The target is the Roadblock/LAMTOR2 domain-containing protein from Chloracidobacterium.

Target sequence: MTFLELLEGILARVEGSVGIAIMGLDGLAIEQAQVPSKMELGERVALIATSHATLLRNTMRMSSDTGVGALSELTLMSDEFLLVVRLIGREYFIILALSPGGNLGRARFELRKAHLLLEREFV

Starting antibody Fv, with VH and VL each numbered sequentially: VH: QVQLVQSGAEVKKPGSSVKVSCKASGYDFSLYEMHWVRQAPGQGLEWIGYIAPIFDESEYNQNFKDKATITADESTNTAYMELSSLRSEDTAFYFCARDEGSSDYWGQGTTVTVSS VL: DIQLTQSPSSLSASVGDRVTMSCKSSQSNNGQGDTALALAWYQQKPGKAPKLLIYWYNRLASGVPSRFSGSGSGTDFTLTISSLQPEDIATYYCHQAKIPPTFGGGTKLEIK

Backbone model:
Amino acid sequence: MTFLELLEGILARVEGSVGIAIMGLDGLAIEQAQVPSKMELGERVALIATSHATLLRNTMRMSSDTGVGALSELTLMSDEFLLVVRLIGREYFIILALSPGGNLGRARFELRKAHLLLEREFV
Amino acid sequence: QVQLVQSGAEVKKPGSSVKVSCKASGYDFSLYEMHWVRQAPGQGLEWIGYIAPIFDESEYNQNFKDKATITADESTNTAYMELSSLRSEDTAFYFCARDEGSSDYWGQGTTVTVSS
Amino acid sequence: DIQLTQSPSSLSASVGDRVTMSCKSSQSNNGQGDTALALAWYQQKPGKAPKLLIYWYNRLASGVPSRFSGSGSGTDFTLTISSLQPEDIATYYCHQAKIPPTFGGGTKLEIK
Repeated sequence: MTFLELLEGILARVEGSVGIAIMGLDGLAIEQAQVPSKMELGERVALIATSHATLLRNTMRMSSDTGVGALSELTLMSDEFLLVVRLIGREYFIILALSPGGNLGRARFELRKAHLLLEREFV
Repeated sequence: QVQLVQSGAEVKKPGSSVKVSCKASGYDFSLYEMHWVRQAPGQGLEWIGYIAPIFDESEYNQNFKDKATITADESTNTAYMELSSLRSEDTAFYFCARDEGSSDYWGQGTTVTVSS
Repeated sequence: DIQLTQSPSSLSASVGDRVTMSCKSSQSNNGQGDTALALAWYQQKPGKAPKLLIYWYNRLASGVPSRFSGSGSGTDFTLTISSLQPEDIATYYCHQAKIPPTFGGGTKLEIK
């Protein structure tokens, strides 16, 4: 299974999905996919992910420094998007953008499953 | 290389139960959902439910919630679907399928016949 | 739940003909407008499991002949066979993967 096949499967199964990306914490995309009829909106997901990489790095550092433990996921809710983020090891994350009213529970489930698959790919 | 091999045909009486198996090979069984699909004679395809083996989590079509039970055995890479309180309307071809968006893997199908 | 309605229920054509069949999706009951579906098309021959032809409504699956194509917009989707071959005798189903997954009722294709 390729990264693209994994990501497109998630988009197909999650109601309200718009776009998805596997990212390095350096802000560079490893792979991305969009719902075809929402291509323009979905392409913004990589830009959103890049702009939030610094937030994620800072949150990870703060969680470690304060003894909260390792950050595993983050959900951001706004007027236009639900953003579901799952950390993969110490250097990567996956981010799924949903429209408002999207299926957040299914999204989190899919990202937990994808996390396990991707750990085998990221030594 | 991915293969799904289902158990053989079953003939059952009304009121009994049946358990169909689907043995998977060529991939990491625990990390992928296994779905079950029904096809009555001369009819279309109907989704029954799935299991995610790694999480031991199942979800069902509402029409099958009191009819079907889907389980998995990670030690043998085998998914199971049990149908209870069989009726003649349960006579159908039953498929297992691996959860895919851009490609698919299906078992060969299992015929279940319910007749008195 | 997303319902898929296929038409026609059966279709007869000659070898070499251009064949089209349609699949229409319902809208979400939550009042959302057009929903982007990763609509798939399957080919099924008697006694066999379905075989994937098209995914994401217009992408050809690996190993599938290029005479098959998919298109669509909004809730309306079409499978096209540009030049019908004898081996294309089958029933064709559309499918969507959002939970709960659903299939269309099928279009049975026969050769004259």

All structures and binding outcomes here are predictions from computer-modelled interfaces, not measurements.

## Round 1: VL K98G

VL K98, in CDR-L3, hydrogen-bonds to the backbone of target L11 and V14 and rests against E15. Would swapping the baseline, our starting design, for the K98G variant improve binding?

No, a large setback is predicted. The variant has no reliable binding pose, so its contacts are unknown. Removing the side chain probably empties a useful contact site, and glycine may also loosen the loop.

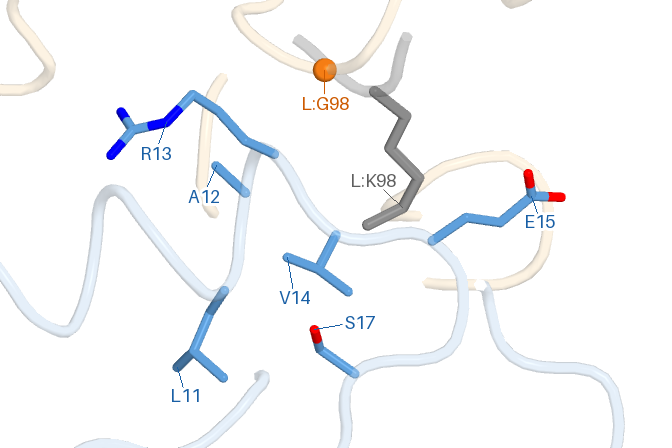
VL K98G beside target L11, V14 and E15, with the old side chain gray, the new residue orange and the target blue. Dashes in these pictures mark polar contacts in a single prediction; a bond that most other predictions lack is treated as absent in the text.

## Round 2: VL N58S

VL N58, in CDR-L2, has no consistent contact with the target. Is N58S a favourable change?

It is predicted to be neutral, and the baseline stays. Serine makes no lasting contact either, which probably explains why this exchange of small polar residues matters so little.

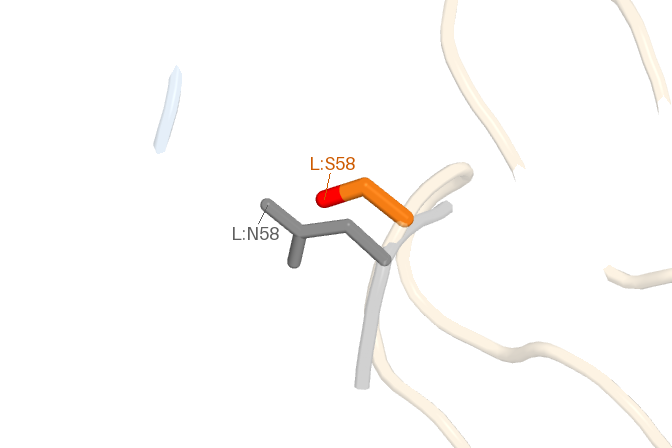
VL N58S, with no target residue near enough to draw.

## Round 3: VL A97K

VL A97, in CDR-L3, sits against target A12. Does A97K bring about stronger binding than the baseline's?

Yes, stronger binding is predicted, and A97K enters the baseline. Lysine keeps the A12 contact. Elsewhere, VH Y32 gains a hydrogen bond to target E121, although the like-charged VH D28 also comes near E121. The Fv may settle slightly differently, but the local contacts do not explain the gain.

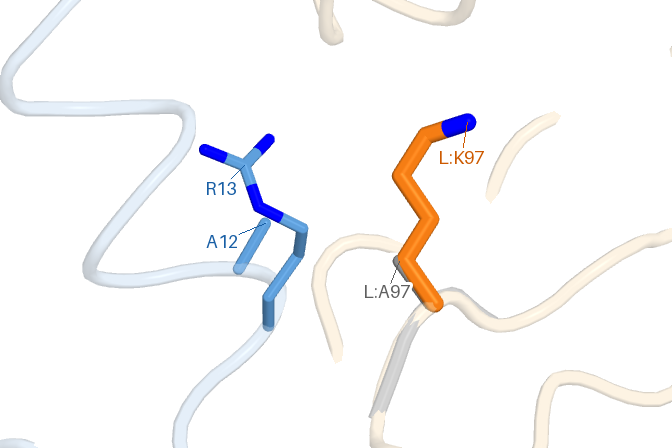
VL A97K beside target A12 and R13.

## Round 4: VH D99H + VH S102T + VL R59N

In CDR-H3, VH D99 grazes target R13 and VH S102 hydrogen-bonds to target E5. VL R59, in CDR-L2, forms a salt bridge with target E8. Would this variant be preferred over the baseline?

No, the baseline is predicted to bind better. H99 still only grazes R13, T102 merely brushes E5 and E8, and N59 loses the salt bridge. The bond from VH Y32 to target E121 also goes. The lost polar links are a likely cause, though no single substitution can be blamed.

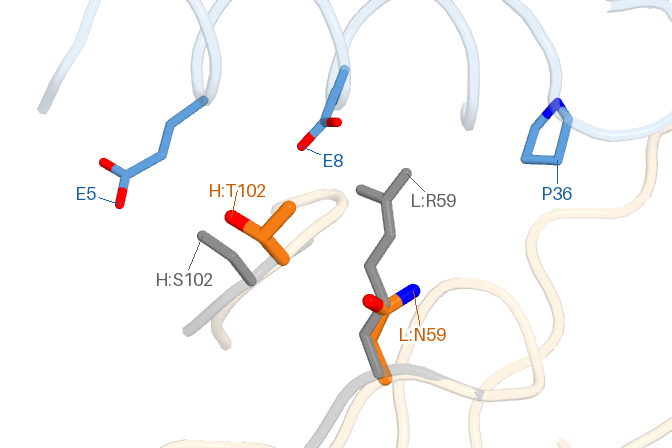
VH S102T + VL R59N near target E5, E8 and P36.

## Round 5: VH L31D + VL D34R + VL R59L

VH L31, in CDR-H1, lies against target L116, L117, R120 and E121. VL D34, in CDR-L1, hydrogen-bonds to target S37 and pairs with K38, while VL R59 pairs with target E8. How would binding shift with these substitutions?

It is expected to weaken greatly, so the baseline stands. No dependable pose emerges. Plausibly, the variant breaks two salt bridges, sets arginine beside the positive K38 and puts a charge against the target's leucines.

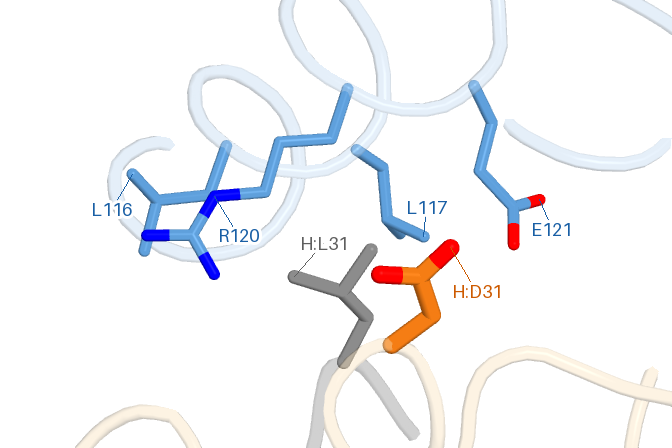
VH L31D, laid onto the earlier design's pose, near target L116, L117, R120 and E121.

## Round 6: VH D28R + VH E33Q + VL T35S

In CDR-H1, VH D28 is near target E121, and VH E33 forms salt bridges with target R106 and K113, close to the acidic E110. VL T35, in CDR-L1, skims target S37. Do these substitutions compromise binding?

Yes, severely in the prediction, and they are dropped. The variant cannot be placed with confidence. Neutralising E33 may cost more in salt bridges than is gained by easing repulsion, but that substitution is not tested alone.

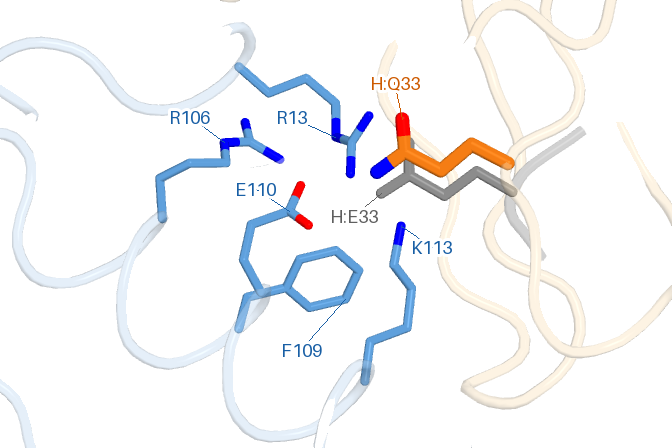
VH E33Q among target R106, F109, E110 and K113.

## Round 7: VH G101V + VL N30Y + VL K98F

VH G101, in CDR-H3, has no stable contact, and VL N30, in CDR-L1, just reaches target G101. VL K98 bonds to the backbone of target L11 and V14 and leans on V14 and E15. Would trading the baseline for this variant improve binding?

Yes, a large improvement is predicted, and all three substitutions join the baseline. V101 fits against target G9 and A12, Y30 covers target E15, G16, S99 and G101, and F98 lies along target A12 through E15. VH Y50 also gains contact with target F109, and VL K97 moves from target A12 to R13.

Small target residues leave shallow surfaces that larger side chains can cover, and this added packing probably outweighs lysine's lost hydrogen bonds. The credit belongs to the set.

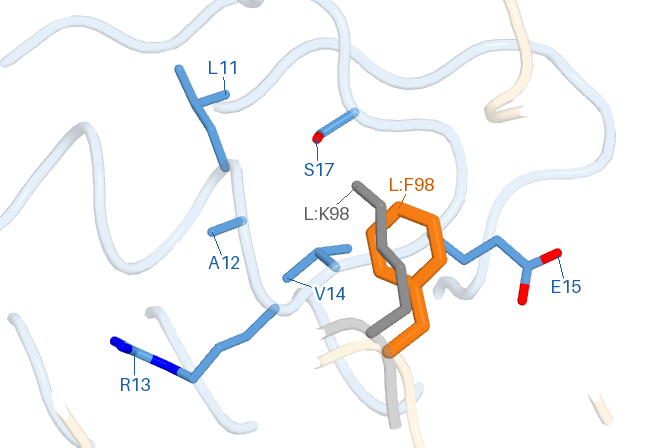
VL K98F beside target A12, R13, V14 and E15.

## Round 8: VH S30L + VH E57I + VL A38P

VH S30, in CDR-H1, has no regular partner. VH E57, in CDR-H2, touches target F109 and forms a salt bridge with R112. VL A38, in CDR-L1, meets target A12. Is this combination favourable for binding?

No, it is predicted to be unfavourable and is set aside. L30 reaches target R120, I57 keeps F109 but loses R112, and P38 stays on A12. Target R106 trades its salt bridge with VH E33 for one with VH E59, and VH Y32 leaves target L117. This rearrangement may be the cost, though its source is unclear.

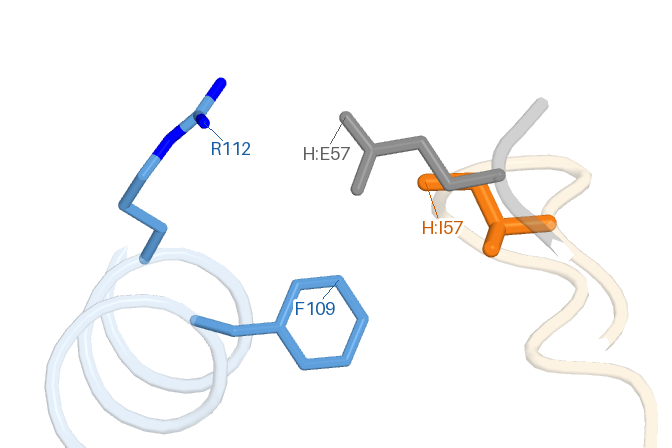
VH E57I beside target F109 and R112.

## Round 9: VH L31D + VL G31N + VL A38P

VH L31 rests on target L116, L117 and R120. In CDR-L1, VL G31 has no steady partner and VL A38 touches target A12. Do these substitutions strengthen binding?

No, predicted binding weakens, and the baseline holds. D31 forms a salt bridge with R120 and bonds to the backbone of target M1, but leaves both leucines. N31 finds no partner, and P38 keeps A12. The new polar links may not repay the lost hydrophobic packing. Proline is also a suspect, since VH Y32 and E33 lose the same contacts as in round 8.

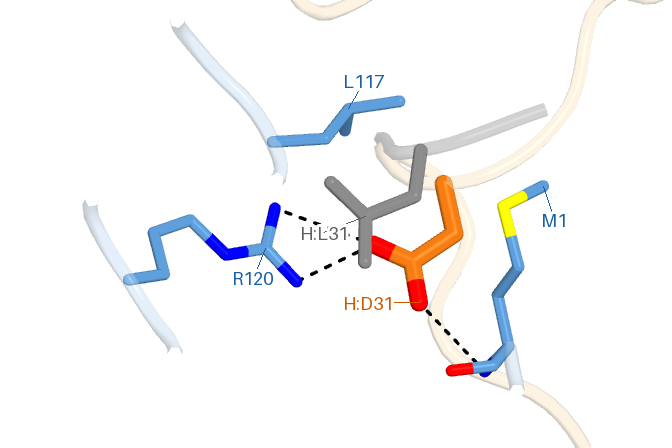
VH L31D near target M1, L117 and R120, with the old binder laid onto the new pose.

## Round 10: VL A36S

VL A36, in CDR-L1, makes no persistent target contact. Would A36S be preferred over the baseline?

No, neither is predicted to bind better, so alanine stays. Serine brushes target V35, S37 and K38, while VL Y30 slips off target S99. These changes seem too marginal to matter.

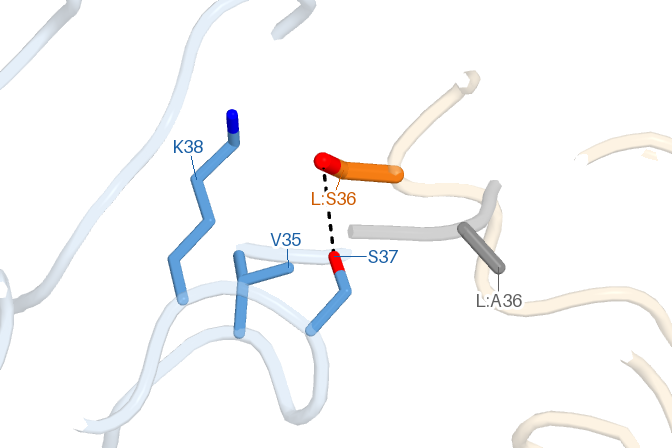
VL A36S near target V35, S37 and K38.

## Round 11: VH V101L + VL N29G + VL W56Y

VH V101 touches target G9 and A12. VL N29, in CDR-L1, bonds to the backbone of target G16 and S17, and VL W56, in CDR-L2, spans target L11, A12, V35 and P36. How would binding shift with these substitutions?

It is expected to stay about the same, and the baseline is kept. L101 meets target E8 and G9, Y56 meets E8 and A12, and G29 loses the backbone bonds. New hydrogen bonds from VL S28 to target E15 and from VL D34 to target S37 may offset the losses.

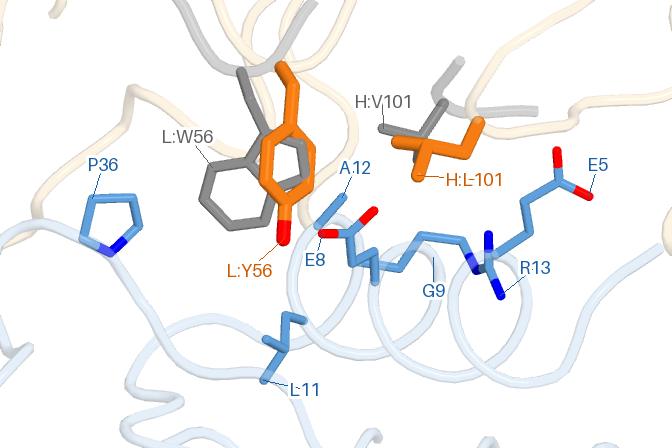
VL W56Y + VH V101L near target E8, G9, L11, A12 and P36.

## Round 12: VH F55D

VH F55, in CDR-H2, nestles among target F109, R112, K113 and L116. Does F55D compromise binding relative to the baseline?

Yes, modelled binding suffers, and phenylalanine stays. Aspartate keeps F109 and forms a salt bridge with R112, but leaves K113 and L116, while VH E57 loses its own bridge to R112. Despite its positive charges, this patch seems to prefer a ring that covers its nonpolar surface, including the hydrocarbon stems of arginine and lysine.

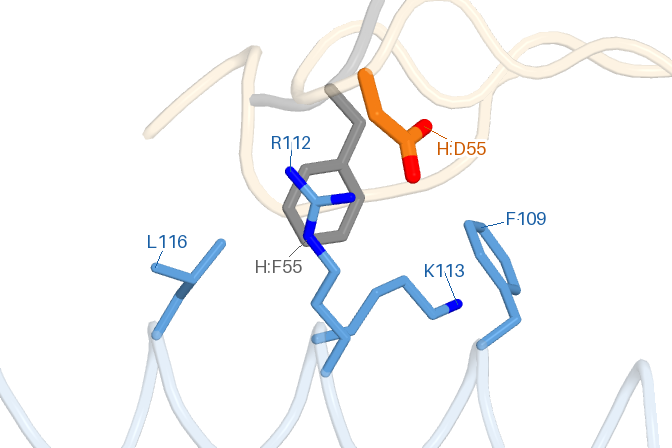
VH F55D among target F109, R112, K113 and L116.

## Round 13: VL D34Y

In the current baseline, VL D34 lies against target K38. Would switching to D34Y improve binding?

No, a setback is predicted, and the substitution is dropped. Tyrosine keeps K38, reaches target G16 and hydrogen-bonds to target S99. However, VL Y30 loses S99 and VL K97 loses target R13. The ring may compete with Y30 for room, and it removes a negative charge that probably suits K38.

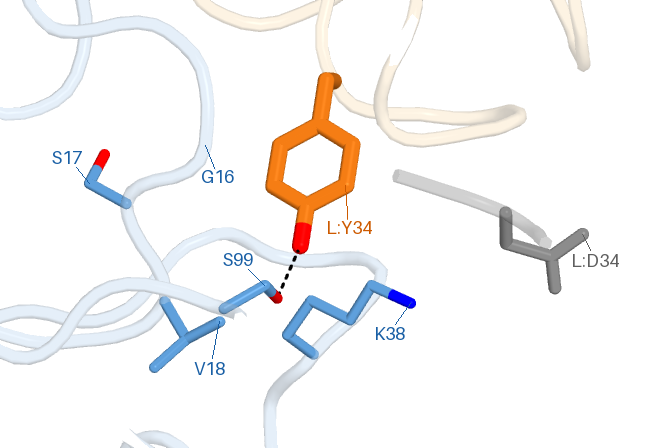
VL D34Y near target G16, K38 and S99, with the old binder laid onto the new pose.

## Round 14: VL Y57S

VL Y57, in CDR-L2, rests on target P36. Is Y57S a favourable change?

The prediction is neutral, leaving the baseline as it is. Serine gives up the P36 contact, which appears dispensable, perhaps because VL W56 also covers that proline.

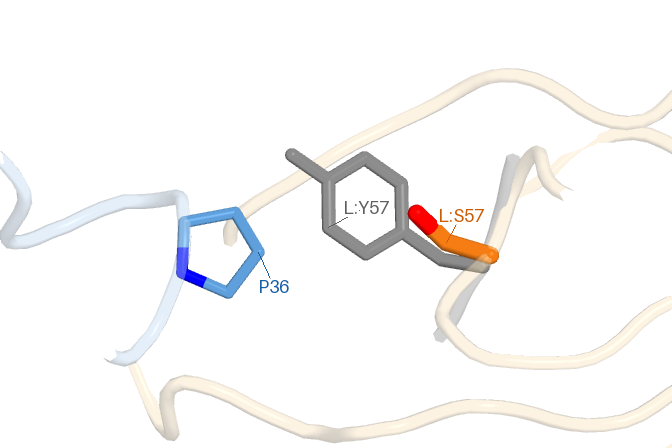
VL Y57S beside target P36.

## Round 15: VH Y32S + VH V101A + VL D34E

VH Y32, in CDR-H1, touches target M1 and L117, VH V101 covers target G9 and A12, and VL D34 meets target K38. Does this combination bring about stronger binding?

No, computed binding weakens, and the baseline remains. E34 gains a salt bridge with K38, but S32 falls out of contact and A101 only skims target E8, G9 and R13. Shrinking two packing side chains probably costs more than the bridge returns.

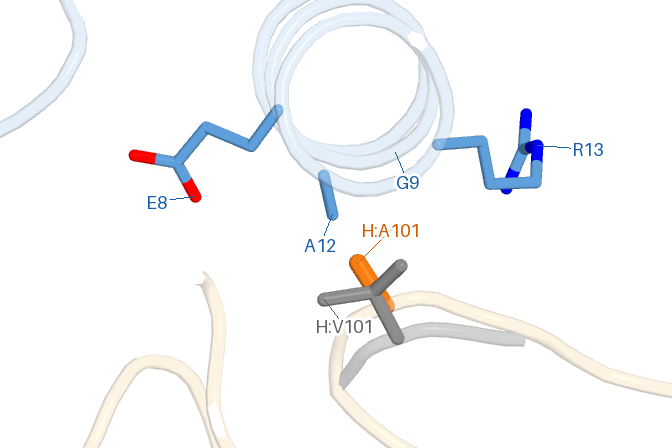
VH V101A near target E8, G9, A12 and R13.

## Round 16: VL Y30N + VL A38T + VL K97M

VL Y30 covers target E15, G16, S99 and G101, VL A38 touches target A12, and VL K97 lies against target R13. Would this variant be preferred for engaging the target?

No, the baseline is predicted to bind better. T38 and M97 keep those partners, but N30 only grazes E15 and G101. VL W56 also loses target L11 and A12. Losing the tyrosine's coverage may contribute, as may crowding by the branched threonine.

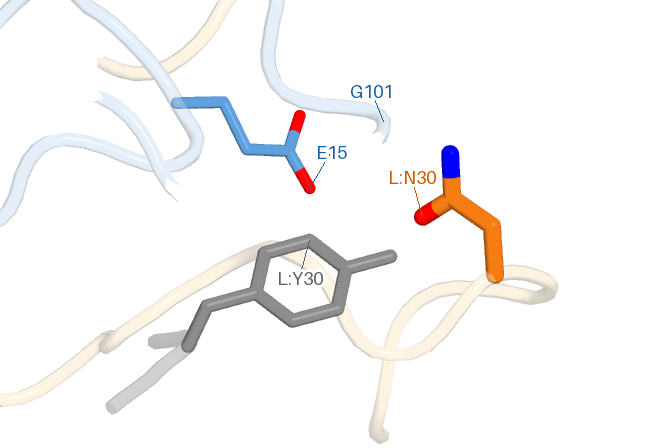
VL Y30N near target E15 and G101, with the old binder laid onto the new pose.

## Round 17: VH E57I

VH E57 touches target F109 and pairs with R112. Does E57I alone compromise binding?

No, it is predicted to match the baseline, which is retained. Isoleucine keeps F109 and gives up the salt bridge, so that bridge appears replaceable. This suggests that the setback in round 8 involves VH S30L or VL A38P, alone or in combination.

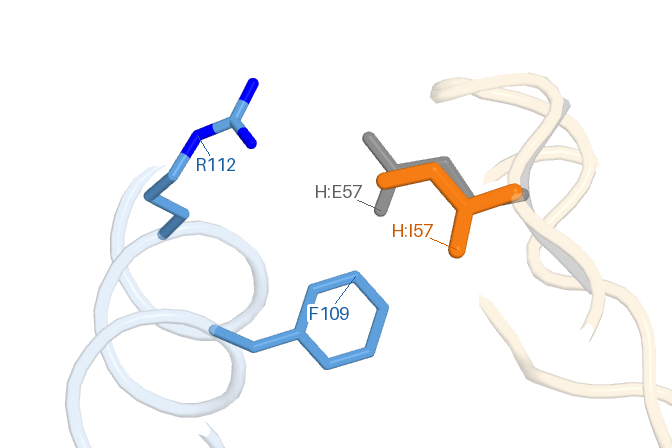
VH E57I next to target F109 and R112.

## What the predictions favour

The best design comes from round 7 and carries VH G101V + VL N30Y + VL A97K + VL K98F. It is predicted to bind far better than the start, with a confidently modelled interface.

Final sequence: VH: QVQLVQSGAEVKKPGSSVKVSCKASGYDFSLYEMHWVRQAPGQGLEWIGYIAPIFDESEYNQNFKDKATITADESTNTAYMELSSLRSEDTAFYFCARDEVSSDYWGQGTTVTVSS VL: DIQLTQSPSSLSASVGDRVTMSCKSSQSNYGQGDTALALAWYQQKPGKAPKLLIYWYNRLASGVPSRFSGSGSGTDFTLTISSLQPEDIATYYCHQKFIPPTFGGGTKLEIK

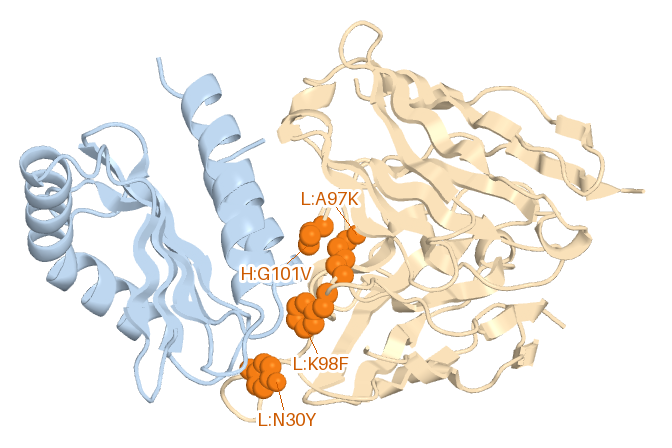
The final complex, with the target pale blue, the binder pale orange and the side chains that differ from the start as orange spheres.

Around target G9 to G16, the predictions favour broad packing: aromatic rings at VL 30 and 98 and a branched hydrophobic residue at VH 101, whose benefit is seen as a group. Lysine at VL 97 is the only substitution that helps when tried alone. VL W56 and A38 complete the cover over target A12, with VL R59 and VH D99 pairing with target E8 and R13 respectively.

Along the target helix from R106 to R120, they favour hydrophobic or aromatic side chains, most clearly VH F55 and probably VH L31 and Y32. An acid at VH 33, facing target R106 and K113, also seems worth keeping.

They argue against glycine at VL 98, aspartate at VH 55 and tyrosine at VL 34. Aspartate at VH 31 and replacements of VL A38 or R59 look risky too, though these appear only in combinations. VH 57 and VL 36, 57 and 58 tolerate the single substitutions tried, without gain. Overall, predicted binding is best served by keeping nonpolar surfaces covered, even where a new salt bridge is available in exchange.